# Mutating a minibinder against Hsp20

Our target is the heat shock protein Hsp20 from Bacillaceae.

Target sequence: MMNQDNKKNSLQPFRERPFGDILQSIDSFFQDAVKHLKAPRFIPIYQYETEQEYIVEAELPGVNKEQLTLDIYHNYIKISILSEEIIREENDKEQIVKQSSRFERSERVVELPFAVNESEVKAKLQDGLLKIRIPNKRKKIKID

Starting binder: SEEEEHARWLARLGEASTRTLARLQRNFAQAGSLEDAMDPLRQARALKSYLKQVAREDRERRAQ

Backbone model:
Amino acid sequence: MMNQDNKKNSLQPFRERPFGDILQSIDSFFQDAVKHLKAPRFIPIYQYETEQEYIVEAELPGVNKEQLTLDIYHNYIKISILSEEIIREENDKEQIVKQSSRFERSERVVELPFAVNESEVKAKLQDGLLKIRIPNKRKKIKID
Amino acid sequence: SEEEEHARWLARLGEASTRTLARLQRNFAQAGSLEDAMDPLRQARALKSYLKQVAREDRERRAQ
Repeated sequence: MMNQDNKKNSLQPFRERPFGDILQSIDSFFQDAVKHLKAPRFIPIYQYETEQEYIVEAELPGVNKEQLTLDIYHNYIKISILSEEIIREENDKEQIVKQSSRFERSERVVELPFAVNESEVKAKLQDGLLKIRIPNKRKKIKID
Repeated sequence: SEEEEHARWLARLGEASTRTLARLQRNFAQAGSLEDAMDPLRQARALKSYLKQVAREDRERRAQ
């Protein structure tokens, strides 16, 4: 445990790259989680809106955007995740002697209250959260 | 000094965050359902975002 007399030397990495070790550990946690999750059973979806935007969020921990496909059809968004599991076989000398791949596809369909064109959709995947922003086209009928 | 106190605070936050992550990892490993497994992941994401914000604010503070 650090004490007062050693704090300057112990704190140099924090001053240049604060939290580097813990941030890397969190990223490793996400990577480990991908290996243990069976994604198609549960993808949490949250939907909400402002005056200007309709927003769909999907929690996709450990998913890279290269695995992710978004398809738009009328008022539906299909979220597709292609997962690759790499299986490595090693001999007694810890040398890789065989490497193969297994692919799984997970899909979730989200219904929107209005039709959407692909050109209107902005999507960003960051820190395991897919955020989809769409212009809000919900019509309000004025009642006098 | 104020600079040394701020650096100690950052170090303490890092240590507390490491303990929090360890708790979240245990909760993930012990989860009995996918829904329960997702909660520790959401908390880890929030923790990561917070730490990145604090680091950004520290850089801006020191750049003055």

Every structure and every gain or loss in binding here is a computed prediction, untested by experiment.

## Leu21→Val/Glu35→Leu

We begin with Leu21→Val/Glu35→Leu, which the calculation strongly disfavors. Binder Leu21, in helix 1, lies against target Ile22, Ser25, Ile26 and Phe29, while binder Glu35 has no steady partner. Valine may be too short for that greasy patch, but the variant cannot be placed reliably. We keep the starting design.

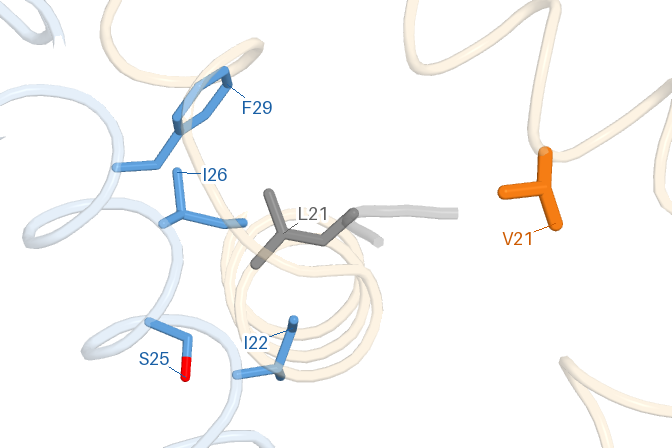
Leu21→Val is overlaid on the earlier pose, old side chain gray and new orange, with target Ile22, Ser25, Ile26 and Phe29 in blue. Here and below, any dashes link polar atoms that lie close in one sampled model; the text follows the consensus of the predictions, so the two can differ.

## Ala7→Gln/Leu21→Phe/Leu47→Val

For Ala7→Gln/Leu21→Phe/Leu47→Val, the predicted effect is negative. Binder position 7 stays peripheral, and Phe21 reaches the same residues as leucine. In helix 2, Val47 only grazes target Ile26, where leucine fitted closely. That looser packing may contribute, and we discard the variant.

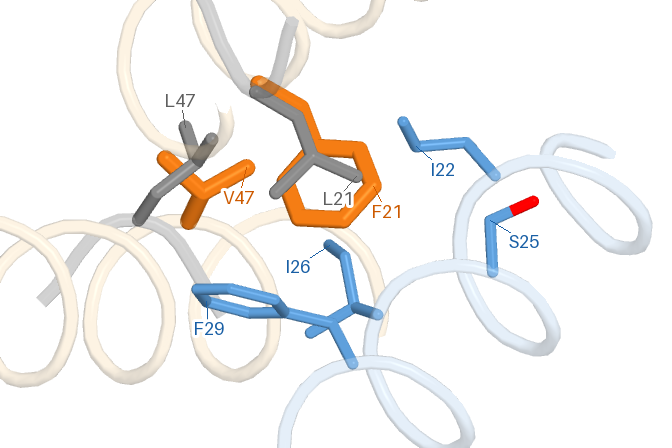
Leu21→Phe/Leu47→Val appears beside target Ile22, Ser25, Ile26 and Phe29.

## Ala37→Gln/Lys52→Arg

Next, Ala37→Gln/Lys52→Arg is favored by the calculation. Alanine hardly reached target Leu37; glutamine rests against target Leu37 and Lys38 and hydrogen-bonds to the backbone of His36 and Lys38. Arg52 preserves the contact with target Leu23, and binder Met38 gains target Glu59. An amide plausibly suits this exposed backbone. Both mutations enter the running best.

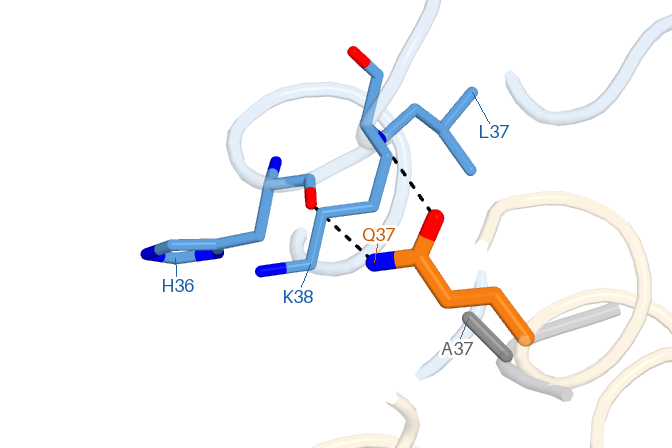
Ala37→Gln is shown with target His36, Leu37 and Lys38.

## Leu21→Gln/Leu34→Met/Arg52→Trp

Leu21→Gln/Leu34→Met/Arg52→Trp has a strongly negative predicted effect. The old side chains covered the target's Ile22-to-Phe29 patch, Leu37 and Leu23, respectively. Burying a polar amide at binder position 21 could be costly, but no trustworthy pose emerges to tell us.

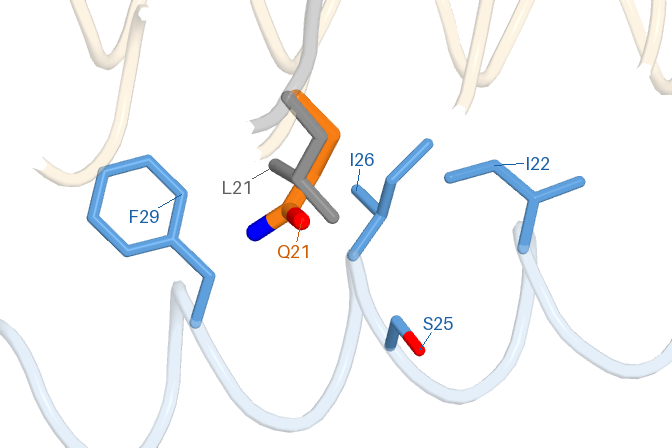
Leu21→Gln is superimposed on the earlier pose near target Ile22, Ser25, Ile26 and Phe29.

## Gln37→Ile/Met38→Leu/Arg42→Lys

Now take Gln37→Ile/Met38→Leu/Arg42→Lys: the calculation disfavors it. Isoleucine cannot make glutamine's hydrogen bonds. Leu38 loses target Pro44, Glu59 and Pro61, and Lys42 loses a hydrogen bond to target Tyr46 and a salt bridge to Glu59. The binder also shifts, so we cannot blame one mutation.

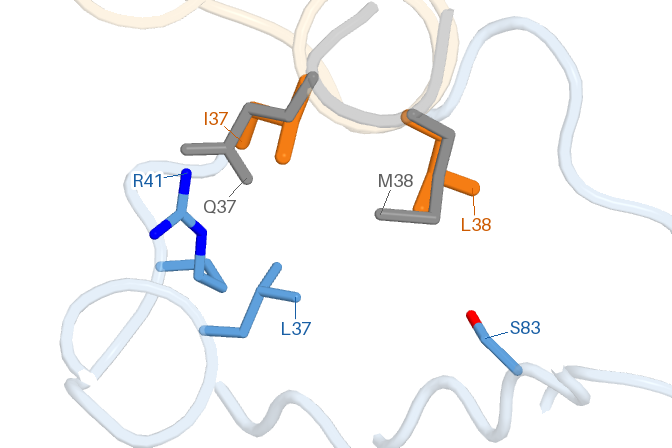
Gln37→Ile/Met38→Leu appears near target Leu37, Arg41 and Ser83, with the old binder overlaid on the new pose.

## Asn27→Glu/Leu34→Phe

Asn27→Glu/Leu34→Phe leaves the prediction essentially unchanged. Binder position 27 has no stable contact either way. Phe34 spreads beyond target Leu37 to Lys38, Pro40, Pro44 and Pro61, yet the wider footprint brings no clear advantage here. The running best stands.

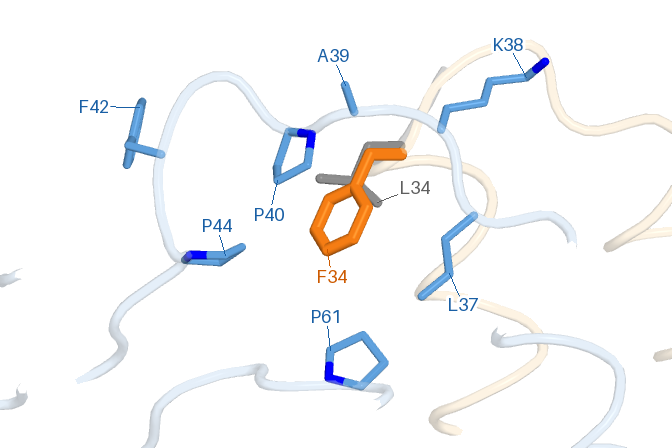
Leu34→Phe sits among target Leu37, Lys38, Pro40, Pro44 and Pro61.

## Thr18→Ile/Arg52→Lys

With Thr18→Ile/Arg52→Lys, the predicted effect is neutral. Ile18 settles against target Ile22, which threonine only brushed, and Lys52 keeps target Leu23, probably because lysine and arginine both offer a hydrocarbon stem. Neither mutation is retained.

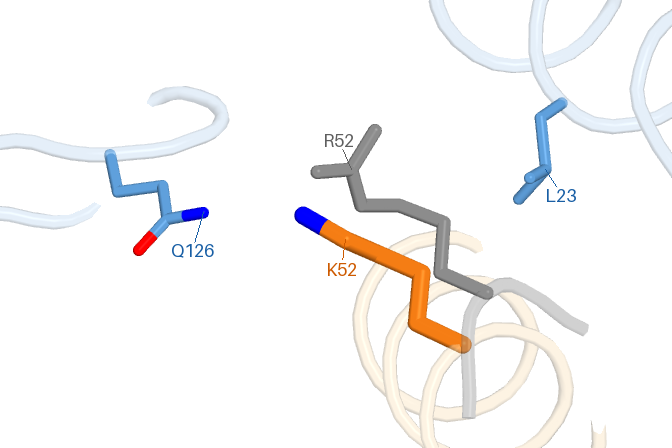
Arg52→Lys is shown beside target Leu23 and Gln126.

## Arg45→Val/Arg62→Glu

Arg45→Val/Arg62→Glu is neither favored nor disfavored. Binder position 45 trades a salt bridge with target Glu59, and contacts with Asp127 and Leu129, for target Phe30. Position 62 loses its contact with target Arg15, along with a clash of positive charges. Gains and losses may cancel, and we keep neither mutation.

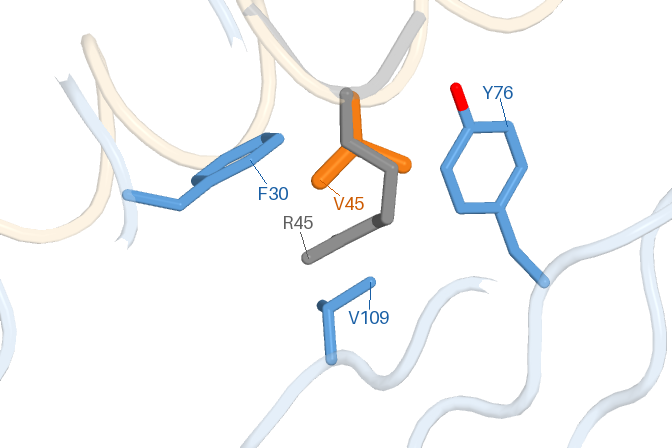
Arg45→Val appears with target Phe30, Tyr76 and Val109, the old binder superimposed on the new pose.

## Arg12→Glu/Asn27→Glu/Leu34→Phe

For Arg12→Glu/Asn27→Glu/Leu34→Phe, the predicted effect is positive. Phe34 again meets target Lys38, Pro40, Pro44 and Pro61. The last two mutations were neutral together on this same background, so Arg12→Glu appears to tip the balance. Contacts do not explain why, since binder position 12 has no steady partner. All three carry forward.

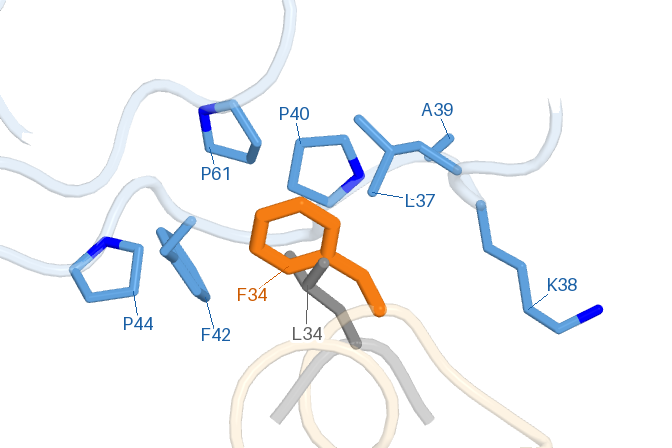
Leu34→Phe is drawn with target Lys38, Pro40, Pro44 and Pro61.

## Met38→Phe/Arg52→Lys

Met38→Phe/Arg52→Lys is disfavored by the calculation. Phe38 adds target Pro44 to Glu59 and Pro61, and Lys52 still touches target Leu23. Binder Arg45 gains target Phe30, but binder Arg42 loses its salt bridge to target Glu59. Perhaps the rigid ring disturbs its neighbors.

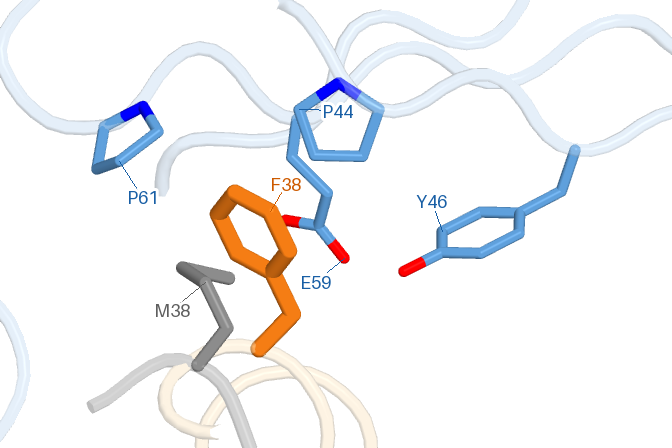
Met38→Phe appears among target Pro44, Tyr46, Glu59 and Pro61.

## Glu2→Asp/Ala46→Ile

We turn to Glu2→Asp/Ala46→Ile, and the calculation favors it. Neither position steadily touches the target before or after, so direct contacts offer no explanation. Neighboring binder Arg45 gains target Phe30, possibly an indirect effect. This becomes the running best.

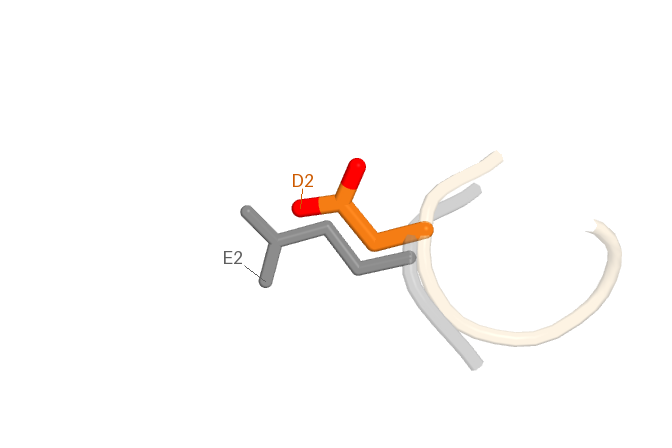
Glu2→Asp is shown with no target residue close enough to draw.

## Gln37→Tyr/Lys48→Leu

With Gln37→Tyr/Lys48→Leu, the predicted effect is strongly negative. Tyr37 retains target Leu37 but loses the backbone hydrogen bonds. Leu48 touches target Leu23 and Ile26 but forfeits salt bridges to Asp27 and Asp127. The pose moves, and binder Phe34 leaves target Lys38, Ala39 and Pro40. Hydrophobic contact apparently cannot replace these polar links.

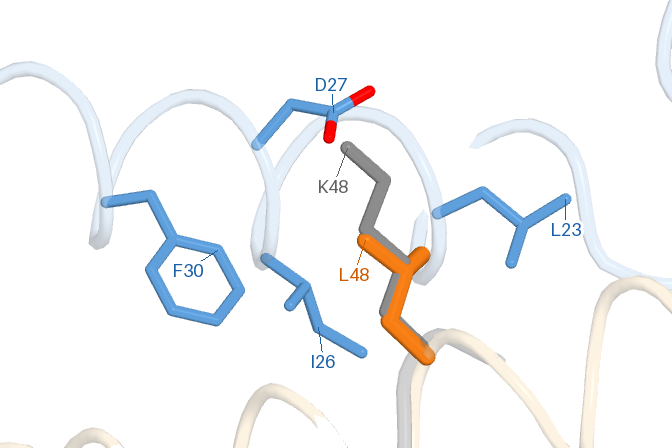
Lys48→Leu appears near target Leu23, Ile26, Asp27 and Phe30, with the old binder overlaid on the new pose.

## Arg42→Glu/Val54→Ala

Arg42→Glu/Val54→Ala is heavily disfavored. In the running best, Arg42 pairs with target Glu57, and Val54 leans on target Phe19. Charge repulsion and lost packing are both plausible, although the variant yields no dependable pose to inspect.

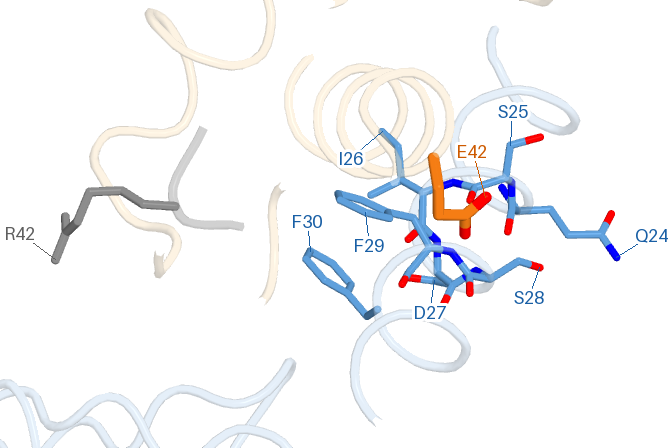
Arg42→Glu is overlaid on the earlier pose, with target Gln24 through Phe30 drawn.

## Glu35→Ile/Leu51→Val

For Glu35→Ile/Leu51→Val, we get a large negative predicted effect. Binder Glu35 only skims target Arg41 and Phe42, whereas Leu51 nestles among target Phe19, Ile22 and Leu23. Valine may underfill that site, but the variant's placement is uncertain. Both variants replacing Glu35 fare badly, so it could matter too.

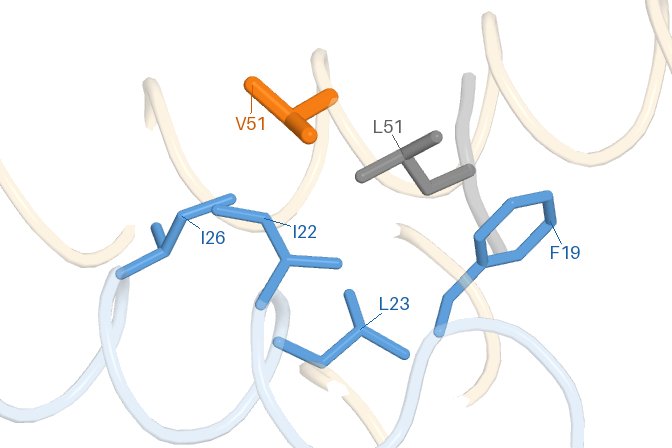
Leu51→Val is superimposed on the earlier pose beside target Phe19, Ile22, Leu23 and Ile26.

## Gln25→Glu/Phe34→Gln

Gln25→Glu/Phe34→Gln is strongly disfavored by the calculation. Glu25 remains against target Phe29, now placing a charge beside the ring. Gln34 hydrogen-bonds to the backbone of target Lys38 and Phe42 but abandons Ala39, Pro40, Pro44 and Pro61. Either the charge or the lost packing could outweigh the new bonds.

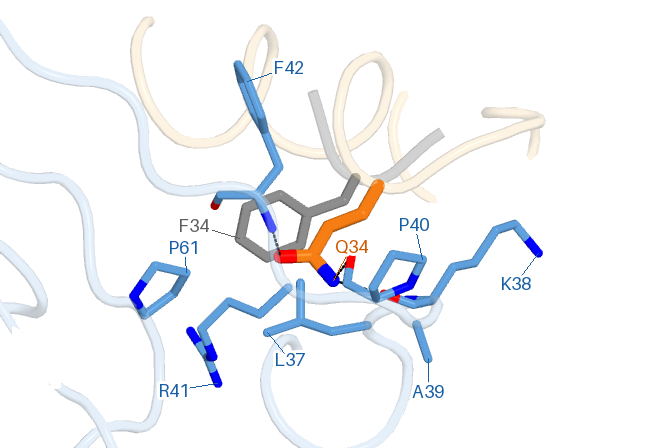
Phe34→Gln is shown with target Leu37 through Phe42 and Pro61.

## Gln25→Pro/Phe34→Asn

Consider Gln25→Pro/Phe34→Asn, whose predicted effect is sharply negative. No reliable complex emerges. We can suspect that proline disrupts helix 1 where it meets target Phe29, and that asparagine is too small and polar to cover the target's prolines.

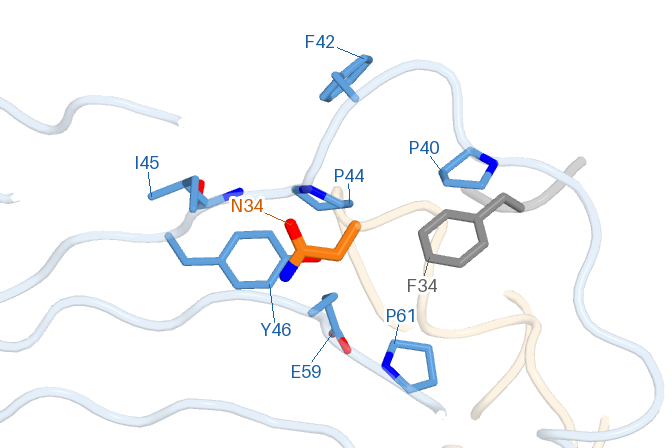
Phe34→Asn is overlaid on the earlier pose near target Pro40, Phe42, Pro44 and Pro61.

## Leu10→Ile/Leu21→Ile

Leu10→Ile/Leu21→Ile makes little difference to the calculation. Ile10 keeps target Phe19, while Ile21 retains only Ile26 of its target patch. Preserving size and hydrophobicity may be enough despite the narrower contact. We stay with the leucines.

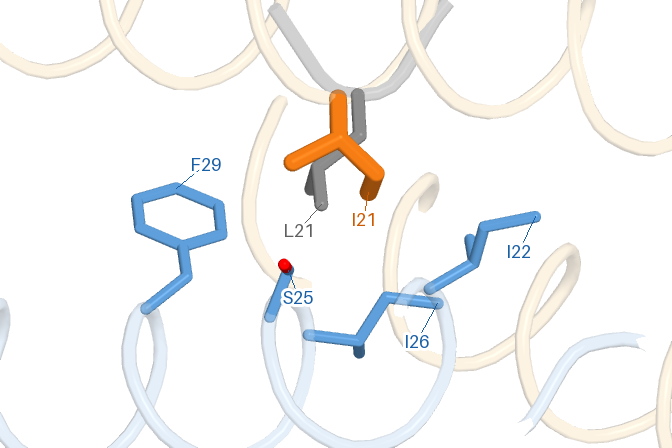
Leu21→Ile appears beside target Ile22, Ser25, Ile26 and Phe29.

## Ala55→Glu/Arg62→Lys

For Ala55→Glu/Arg62→Lys, the predicted effect is negligible. Glu55 keeps target Pro18 and Phe19, adding a salt bridge to Arg17 and a hydrogen bond to the Phe19 backbone. Lys62 drops a glancing contact with target Arg15. The new bonds may merely repay the cost of shedding water, and the running best is unchanged.

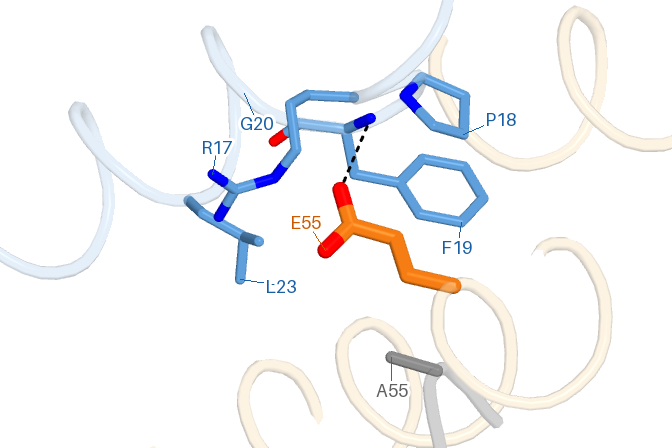
Ala55→Glu is drawn with target Arg17, Pro18 and Phe19.

## Glu2→Asp/Arg12→Glu/Asn27→Glu/Leu34→Phe/Ala37→Gln/Ala46→Ile/Lys52→Arg

Together, these mutations give our best design overall. The calculation strongly favors it over the start and models its interface with confidence.

Final binder: SDEEEHARWLAELGEASTRTLARLQREFAQAGSFEDQMDPLRQARILKSYLRQVAREDRERRAQ

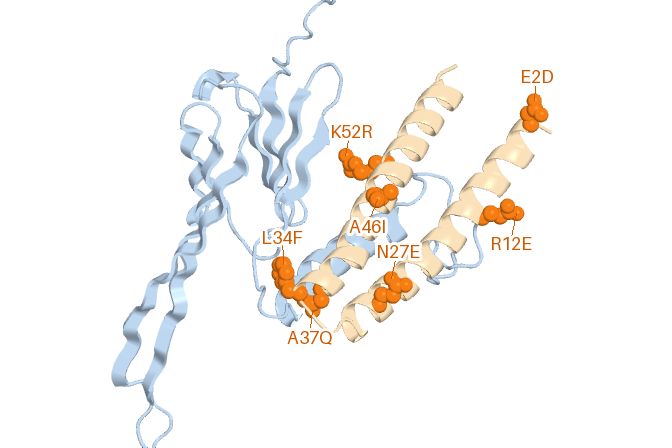
The final complex shows the target in pale blue and the binder in pale orange, with mutated side chains as orange spheres.

So what does Hsp20 want from a binder? The predictions favor a hydrophobic face along target Phe19, Ile22, Leu23, Ile26, Phe29 and Phe30, supplied by binder Leu10, Leu13, Leu21, Phe28, Leu41, Ala44, Leu47, Leu51 and Val54. Toward the target's loops, they favor an aromatic ring at binder position 34, a hydrogen-bonding amide at 37 and flexible methionine at 38. They also favor positive charges at binder positions 42 and 48, facing target Glu57, Asp27 and Asp127, while positions 45, 55 and 62 seem more tolerant.

Because mutations came in groups, the warnings apply to combinations. The predictions argue against shortening binder leucines 21, 47 or 51 to valine, making 21 or 34 polar, putting glutamate or proline at 25, and making 35 hydrophobic. They likewise disfavor trading the polar links of Gln37 and Lys48 for greasy contact.